Engineer: The target is a protein with a PadR transcription regulator N-terminal domain, and the binder is a nanobody.

Target sequence: MNTQFRKGVIEMCVLALIERKDMYGYEIVQSIAYYTEINEGTVYPILRRLTQEEYFVTYLKESTVGPARKYYHMTEKGKGYLGSLKADWDDFSKMVNEILRGEVVE

Starting nanobody: EVQLVESGGGVVQPGGSLRLSCAASGFTFSSYSMYWYRQAAGIERELIASISKGRIIAYVDSVKGRFTISRDNSENTMYLQMNSLRAEDTGLYYCATDLDSDASPNFVWGQGTLVTVSS

The predicted pose of the binder on its target:
């Protein structure tokens, strides 16, 4: 997947993952890496921006078995934003698929 | 120096109320999320409430509807109004902030204020 096409799609994937449960940074990277080649250098700037926009809030979770980790929690603002991105994606992907599959727009 | 100083802890009967305060200094208070953590004996500190710089609020399920977090940016102070207190709310209450803008945490903690709920 080329870098320009990936930008908005990876952002939506990050939001969708955190909507399901609170996650820490490396956990998010590994979850996306299951599907496509990606690294911390791509994901962490997205997390920083989405947190600055208040789509996420963060907190520290201490652990007896490892380092304390910063968790990301989705806000109601974030849920709304993800909803709009999903709707835009549905419309866009439908248009693209109609053109690529040779379907006639009437 | 970055400092957080909690106050307002004490002994209260079940069903009672307390108001905790966290006075902050040494950083731009209005630019950072603020947190209340609680530590009961024998366990790690746990998040109970948070309030972002934009006043987006989150609570853990066990305190929802009973506790109210707020902030006064003009006084550099965060509050926790605790109502309908229960014995399991007993613990050391910390305020905290994360001064890091990246994925790595840089938490600053207060010394804590003790809340004891007992009959």
């Amino acid at each position: 997947m080329n870098t320009q096409f990936r930008k908005g799609v990876i952002e939506m994937c990050v939001l969708a993952l955190i909507e399901r449960k609170d996650m820490y940074g490396y956990e998010i990277v590994q979850s996306i890496a299951y599907y496509t080649e990606i690294n911390e250098g791509t994901v962490y700037p997205i997390l920083r921006r989405l947190t600055q926009e208040e789509y996420f809030v963060t907190y520290l979770k201490e652990s007896t078995v490892g380092p304390a980790r910063k968790y990301y929690h989705m806000t109601e603002k974030g849920k709304g934003y993800l909803g709009s991105l999903k709707a835009d994606w549905d419309d866009f992907s439908k248009m693209v698929n109609e053109i690529l599959r040779g379907e006639v727009v009437e | 120096e970055v400092q957080l100083v909690e106050s307002g802890g004490g002994v209260v009967q079940p069903g009672g109320s307390l108001r905790l305060s966290c006075a902050a200094s040494g950083f731009t208070f209005s630019s950072y999320s603020m947190y209340w953590y609680r530590q009961a004996a024998g366990i790690e500190r746990e998040l109970i409430a948070s309030i972002s710089k934009g006043r987006i609020i989150a609570y853990v399920d066990s305190v929802k509807g009973r506790f109210t977090i707020s902030r006064d940016n003009s006084e550099n102070t965060m509050y926790l109004q605790m109502n309908s207190l229960r014995a399991e709310d007993t613990g050391l209450y910390y305020c905290a902030t994360d001064l890091d803008s990246d994925a790595s945490p840089n938490f600053v903690w207060g010394q804590g204020t003790l809340v004891t709920v007992s009959s």

Where is the site?

Analyst: It centers on target strands carrying Val57 to Leu60 and Lys70 to His73, with adjoining loops and helices. Numbering is sequential along each chain, not an antibody scheme. All structures and binding effects are computed, and none has been tested experimentally.

Engineer: The first round is p.Ile56His in CDR2, where isoleucine rests against target Glu54 and Thr75. Does binding improve on the parent sequence, our best so far?

Analyst: No, predicted binding declines. The variant has no reliable modeled placement, so contacts cannot explain why.

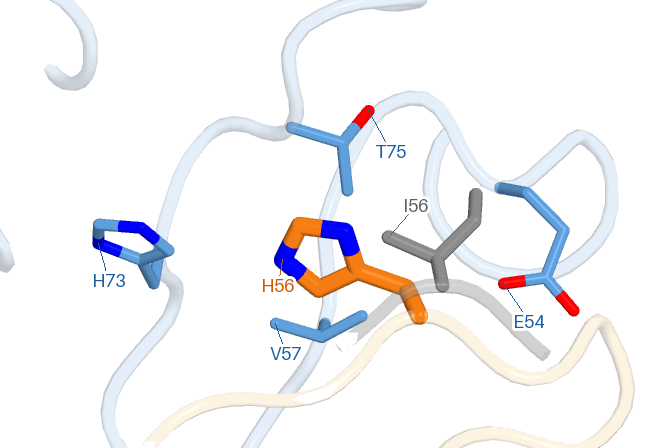
The p.Ile56His substitution, old side chain gray and new orange, with target Glu54, Val57, His73 and Thr75 in blue. Each close-up shows one of several predicted models, with close polar atoms joined by dashes; a bond that most other predictions lack is treated as absent in the text.

Engineer: In CDR3, Ala103 touches target Tyr44. Is binding diminished with p.Ala103Ile?

Analyst: No, it is predicted to be undiminished, but no better. Isoleucine meets the same tyrosine, so the extra bulk apparently adds little, and alanine stays.

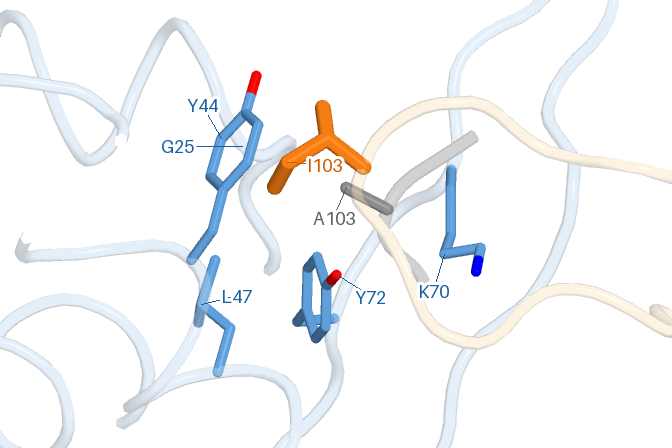
Position 103 in p.Ala103Ile, with target Tyr44, Lys70 and Tyr72.

Engineer: Ser52 in CDR2 hydrogen-bonds to target Glu54. What's the verdict on p.Ser52Arg?

Analyst: Unfavorable: weaker predicted binding. Arginine could in principle pair with glutamate, but no dependable pose emerges. It may be too long for this spot.

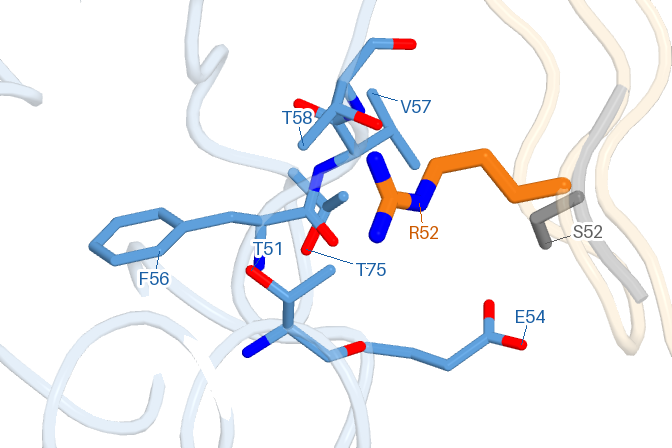
The p.Ser52Arg variant overlaid on the parent's pose, with target Glu54 and Val57.

Engineer: Phe107 in CDR3 lies against target Tyr59 and Leu60. Is p.Phe107Lys predicted to bind more strongly?

Analyst: No, it is expected to bind more weakly. Its placement is uncertain, but a charged side chain plausibly suits that nonpolar patch poorly.

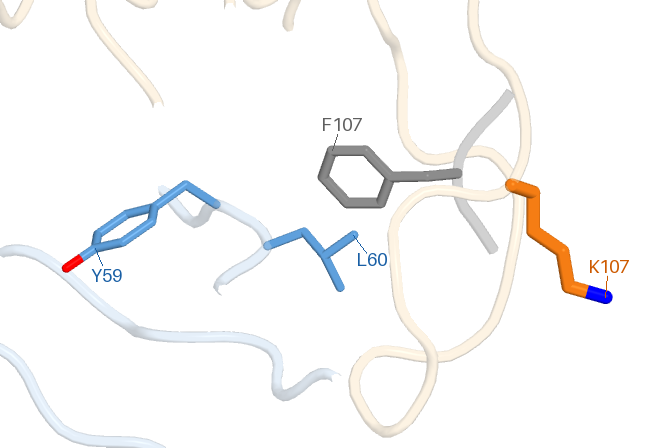
The p.Phe107Lys variant overlaid on the parent's pose, with target Tyr59 and Leu60.

Engineer: Judge p.Ser52Asn, again replacing the serine bonded to target Glu54: does binding drop?

Analyst: Yes, predicted binding drops, with no trustworthy pose to inspect. Since arginine also loses, a small hydroxyl may fit here better than longer polar groups.

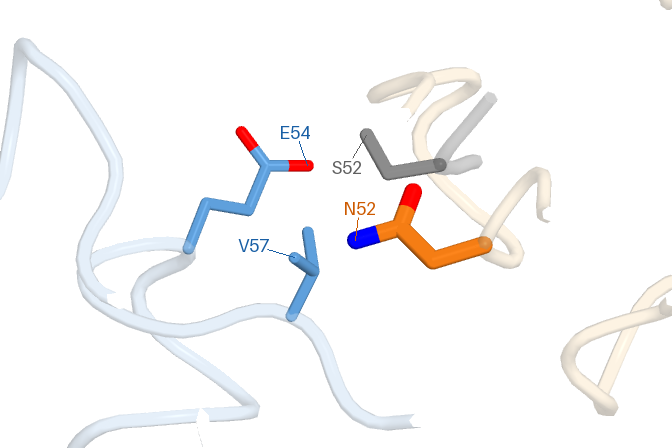
Position 52 in p.Ser52Asn, with target Glu54 and Val57.

Engineer: Asp100 in CDR3 only grazes target Lys70. Does p.Asp100Pro improve binding?

Analyst: No, computed binding is on a par. Proline makes no lasting target contact, and the aspartate probably contributes little to begin with. The parent sequence stands.

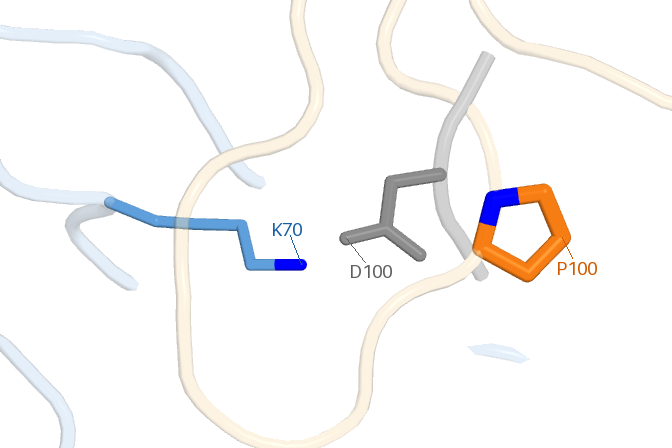
The p.Asp100Pro substitution beside target Lys70.

Engineer: Ser33 in CDR1 has no consistent contact with the target. Is binding diminished with p.Ser33Gln?

Analyst: No, predicted binding is enhanced, and this becomes the parent sequence. Glutamine lies against target Val57 and hydrogen-bonds to the backbone of target Thr58. Its longer side chain seems to carry an amide across a gap that serine cannot span.

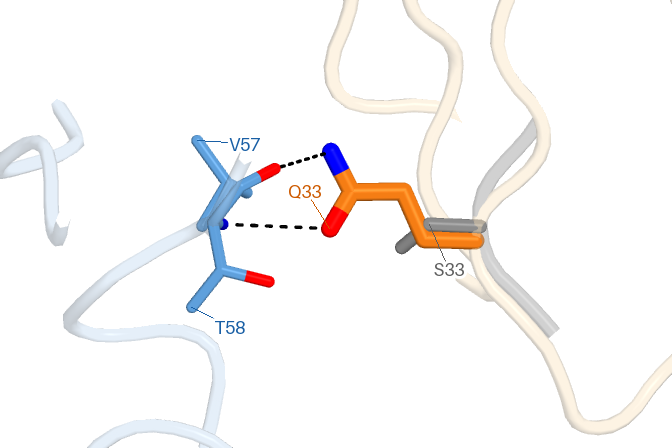
Position 33 in p.Ser33Gln, with target Val57 and Thr58.

Engineer: What's the verdict on p.Asp100Asn, back at the aspartate that brushes target Lys70?

Analyst: Favorable: stronger predicted binding, so it joins the parent sequence. Asn100 hydrogen-bonds to that lysine through its own backbone. Proline also removes the charge, without benefit, so asparagine may help by favoring a loop shape that presents this bond.

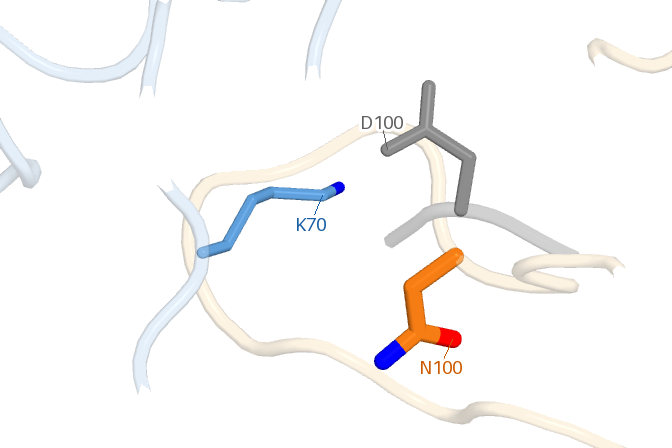
The p.Asp100Asn substitution beside target Lys70.

Engineer: The binder's Gln33 bonds to the backbone of target Thr58. Is p.Gln33Tyr predicted to bind more strongly?

Analyst: No, it is expected to bind far more weakly. No convincing pose forms, but a rigid ring may be unable to fit where the flexible amide reaches the strand.

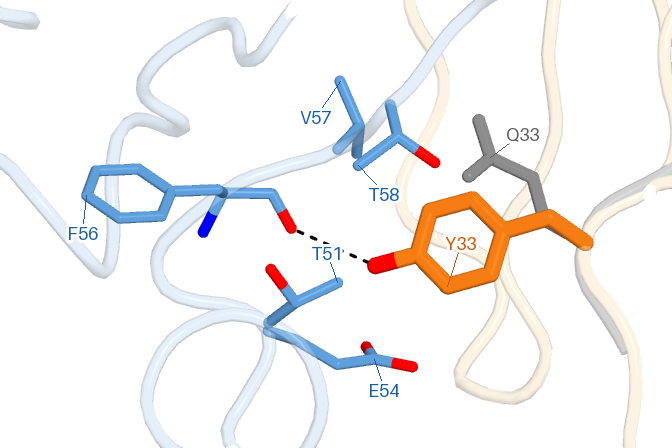
Position 33 in p.Gln33Tyr, with target Glu54, Val57 and Thr58.

Engineer: Gly54 in CDR2 bonds through its backbone to target Glu54. Judge p.Gly54His: does binding drop?

Analyst: Yes, it drops in the prediction. Histidine touches and hydrogen-bonds to that glutamate, but binder Lys53 loses its packing there, and binder Ile56 leaves target Val57. Glycine may permit a loop shape that serves its neighbors better.

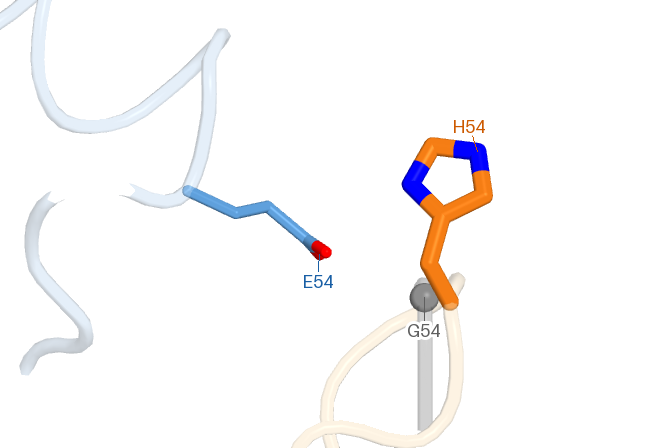
The p.Gly54His substitution beside target Glu54.

Engineer: Tyr35 in CDR1 hydrogen-bonds to both backbone and side chain of target Thr58, and presses against target Thr58 and Tyr59. Does p.Tyr35Thr improve binding?

Analyst: No, predicted binding declines. Threonine scarcely reaches target Thr58. It keeps a hydroxyl but presumably lacks the length to deliver it, and packing gained elsewhere does not appear to compensate.

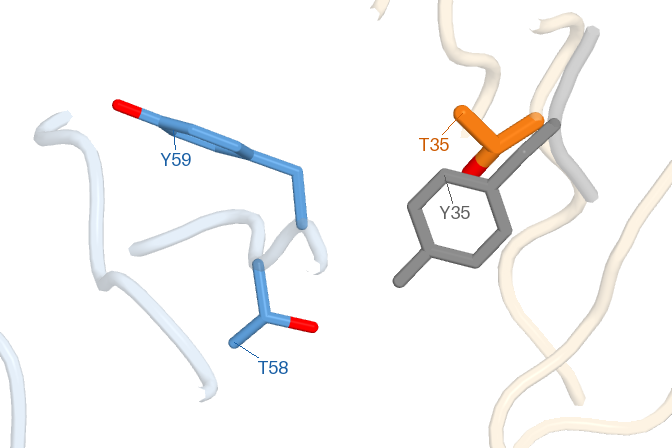
Position 35 in p.Tyr35Thr, with target Thr58 and Tyr59.

Engineer: The binder's Phe107 now rests on target Leu60. Is binding diminished with p.Phe107Trp?

Analyst: Yes, predicted binding is greatly diminished. Tryptophan touches target Tyr59 as well as Leu60, but binder Pro105 loses target Leu60 and Lys70. The larger ring may push the neighboring stretch of CDR3 out of place.

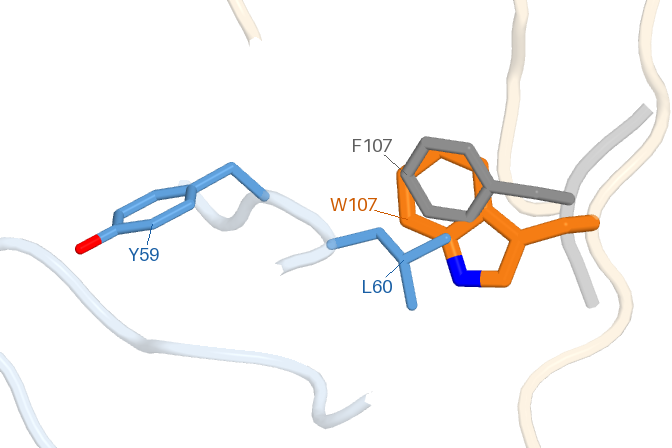
The p.Phe107Trp substitution beside target Tyr59 and Leu60.

Engineer: Ala58 in CDR2 makes no stable target contact. What's the verdict on p.Ala58Leu?

Analyst: Favorable: stronger modeled binding, and the substitution is carried forward. Leucine nestles against target Tyr59 and His73, probably covering ring surfaces that lie beyond the reach of alanine's methyl group.

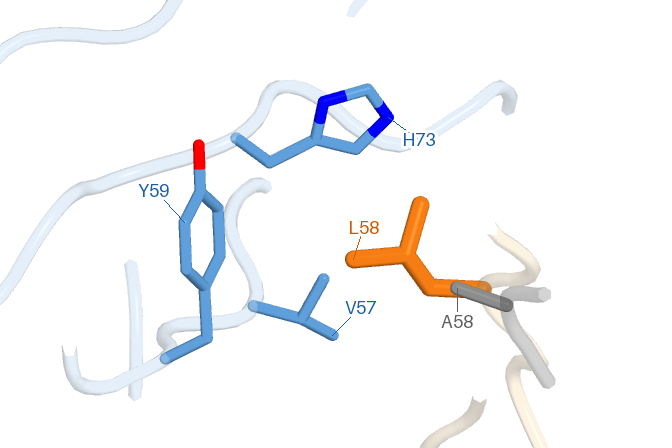
Position 58 in p.Ala58Leu, with target Val57, Tyr59 and His73.

Engineer: Asp98 in CDR3 forms a salt bridge with target Lys70. Is p.Asp98Tyr predicted to bind more strongly?

Analyst: No, it is expected to bind far more weakly. Tyrosine leans on the lysine, but the salt bridge disappears, as do the backbone bonds that binder Asn100 and Asp102 make to it. The charge pair likely organizes the loop around this lysine.

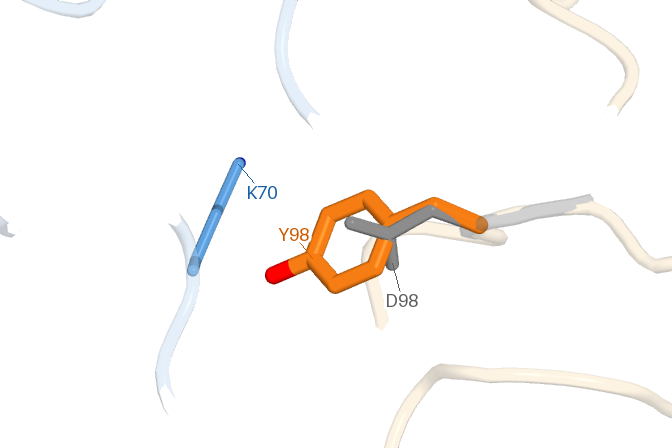
The p.Asp98Tyr substitution beside target Lys70.

Engineer: The binder's Gln33 contacts target Val57 and the backbone of target Thr58. Judge p.Gln33Lys: does binding drop?

Analyst: Yes, predicted binding drops sharply. Lysine hydrogen-bonds to that threonine but loses the backbone bond and the valine contact, while binder Lys53 lets go of target Gln52 and Glu54. Length alone seems insufficient, and glutamine's neutral amide probably matters.

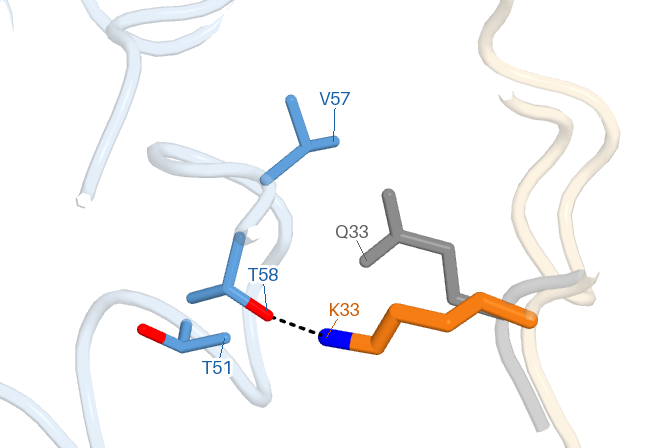
Position 33 in p.Gln33Lys, with target Thr51, Val57 and Thr58.

Engineer: Pro105 in CDR3 sits against target Leu60 and Lys70. Does p.Pro105Tyr improve binding?

Analyst: No, computed binding is on a par, so proline stays. Tyrosine keeps both contacts and adds target Ala68. Binder Ser104 takes over from Asn100 in bonding to target Lys70, while binder Trp109 loses target Leu60. Gains and losses may cancel.

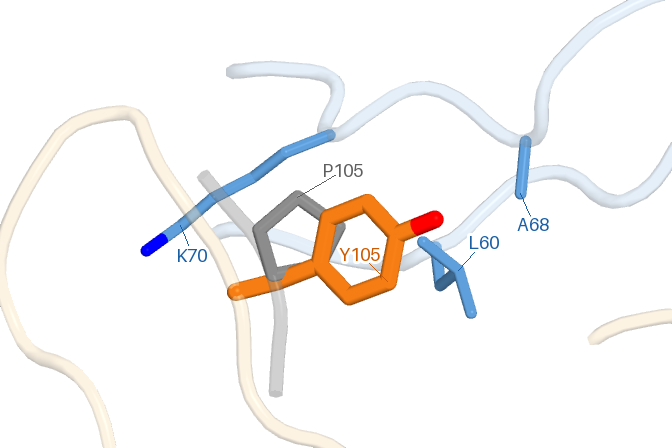
The p.Pro105Tyr substitution beside target Leu60, Ala68 and Lys70.

Engineer: With Leu58 in the parent sequence, binder Phe107 still touches target Leu60. Is binding diminished with p.Phe107Trp in this round?

Analyst: Yes, predicted binding is diminished. Tryptophan keeps that contact, but binder Pro105 again loses both its partners, and binder Asn100 loses its bond to target Lys70. The repetition suggests that the bigger ring disturbs the loop.

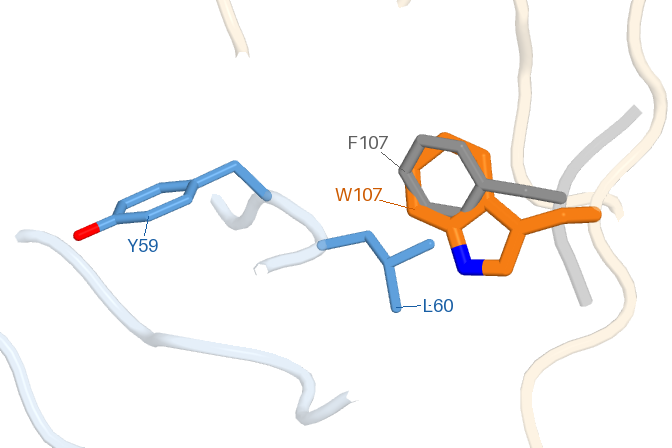
Position 107 in p.Phe107Trp, with target Tyr59 and Leu60.

Engineer: Which design ranks best overall?

Analyst: The one combining p.Ser33Gln, p.Ala58Leu and p.Asp100Asn. It is predicted to bind far better than the start, and its interface is modeled with confidence.

Its sequence: EVQLVESGGGVVQPGGSLRLSCAASGFTFSSYQMYWYRQAAGIERELIASISKGRIILYVDSVKGRFTISRDNSENTMYLQMNSLRAEDTGLYYCATDLNSDASPNFVWGQGTLVTVSS

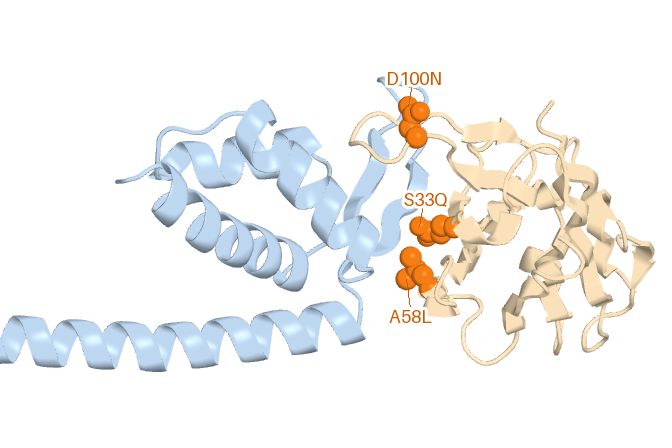
The whole final complex, target pale blue and binder pale orange, with side chains that differ from the start as orange spheres.

Engineer: So what does this target want from a binder?

Analyst: Along the target strand from Val57 to Leu60, the predictions favor side chains that reach its backbone with hydrogen bonds: the binder's Gln33, Tyr35 and framework Tyr37. Beside them they favor nonpolar packing, with binder Leu47 and Leu58 on target Tyr59, and binder Pro105, Phe107 and Trp109 on target Leu60.

Around target Lys70, they favor a negative charge at binder position 98, supported by backbone bonds from Asn100 and Asp102. Around target Glu54, they favor the binder's small Ser52 and Gly54, with Ile56 alongside. Binder Glu44 and Arg45 also engage the target loop from Glu62 to Thr64, though no round probes the framework.

The predictions argue against lysine or tyrosine at binder position 33, lysine or tryptophan at 107, histidine at 56, larger residues at 52 and 54, shortening Tyr35 and trading Asp98 for a ring. Positions 103 and 105 accept the bulkier residues tried, without gain. Added reach is favored where it makes a new contact and leaves the neighboring ones intact.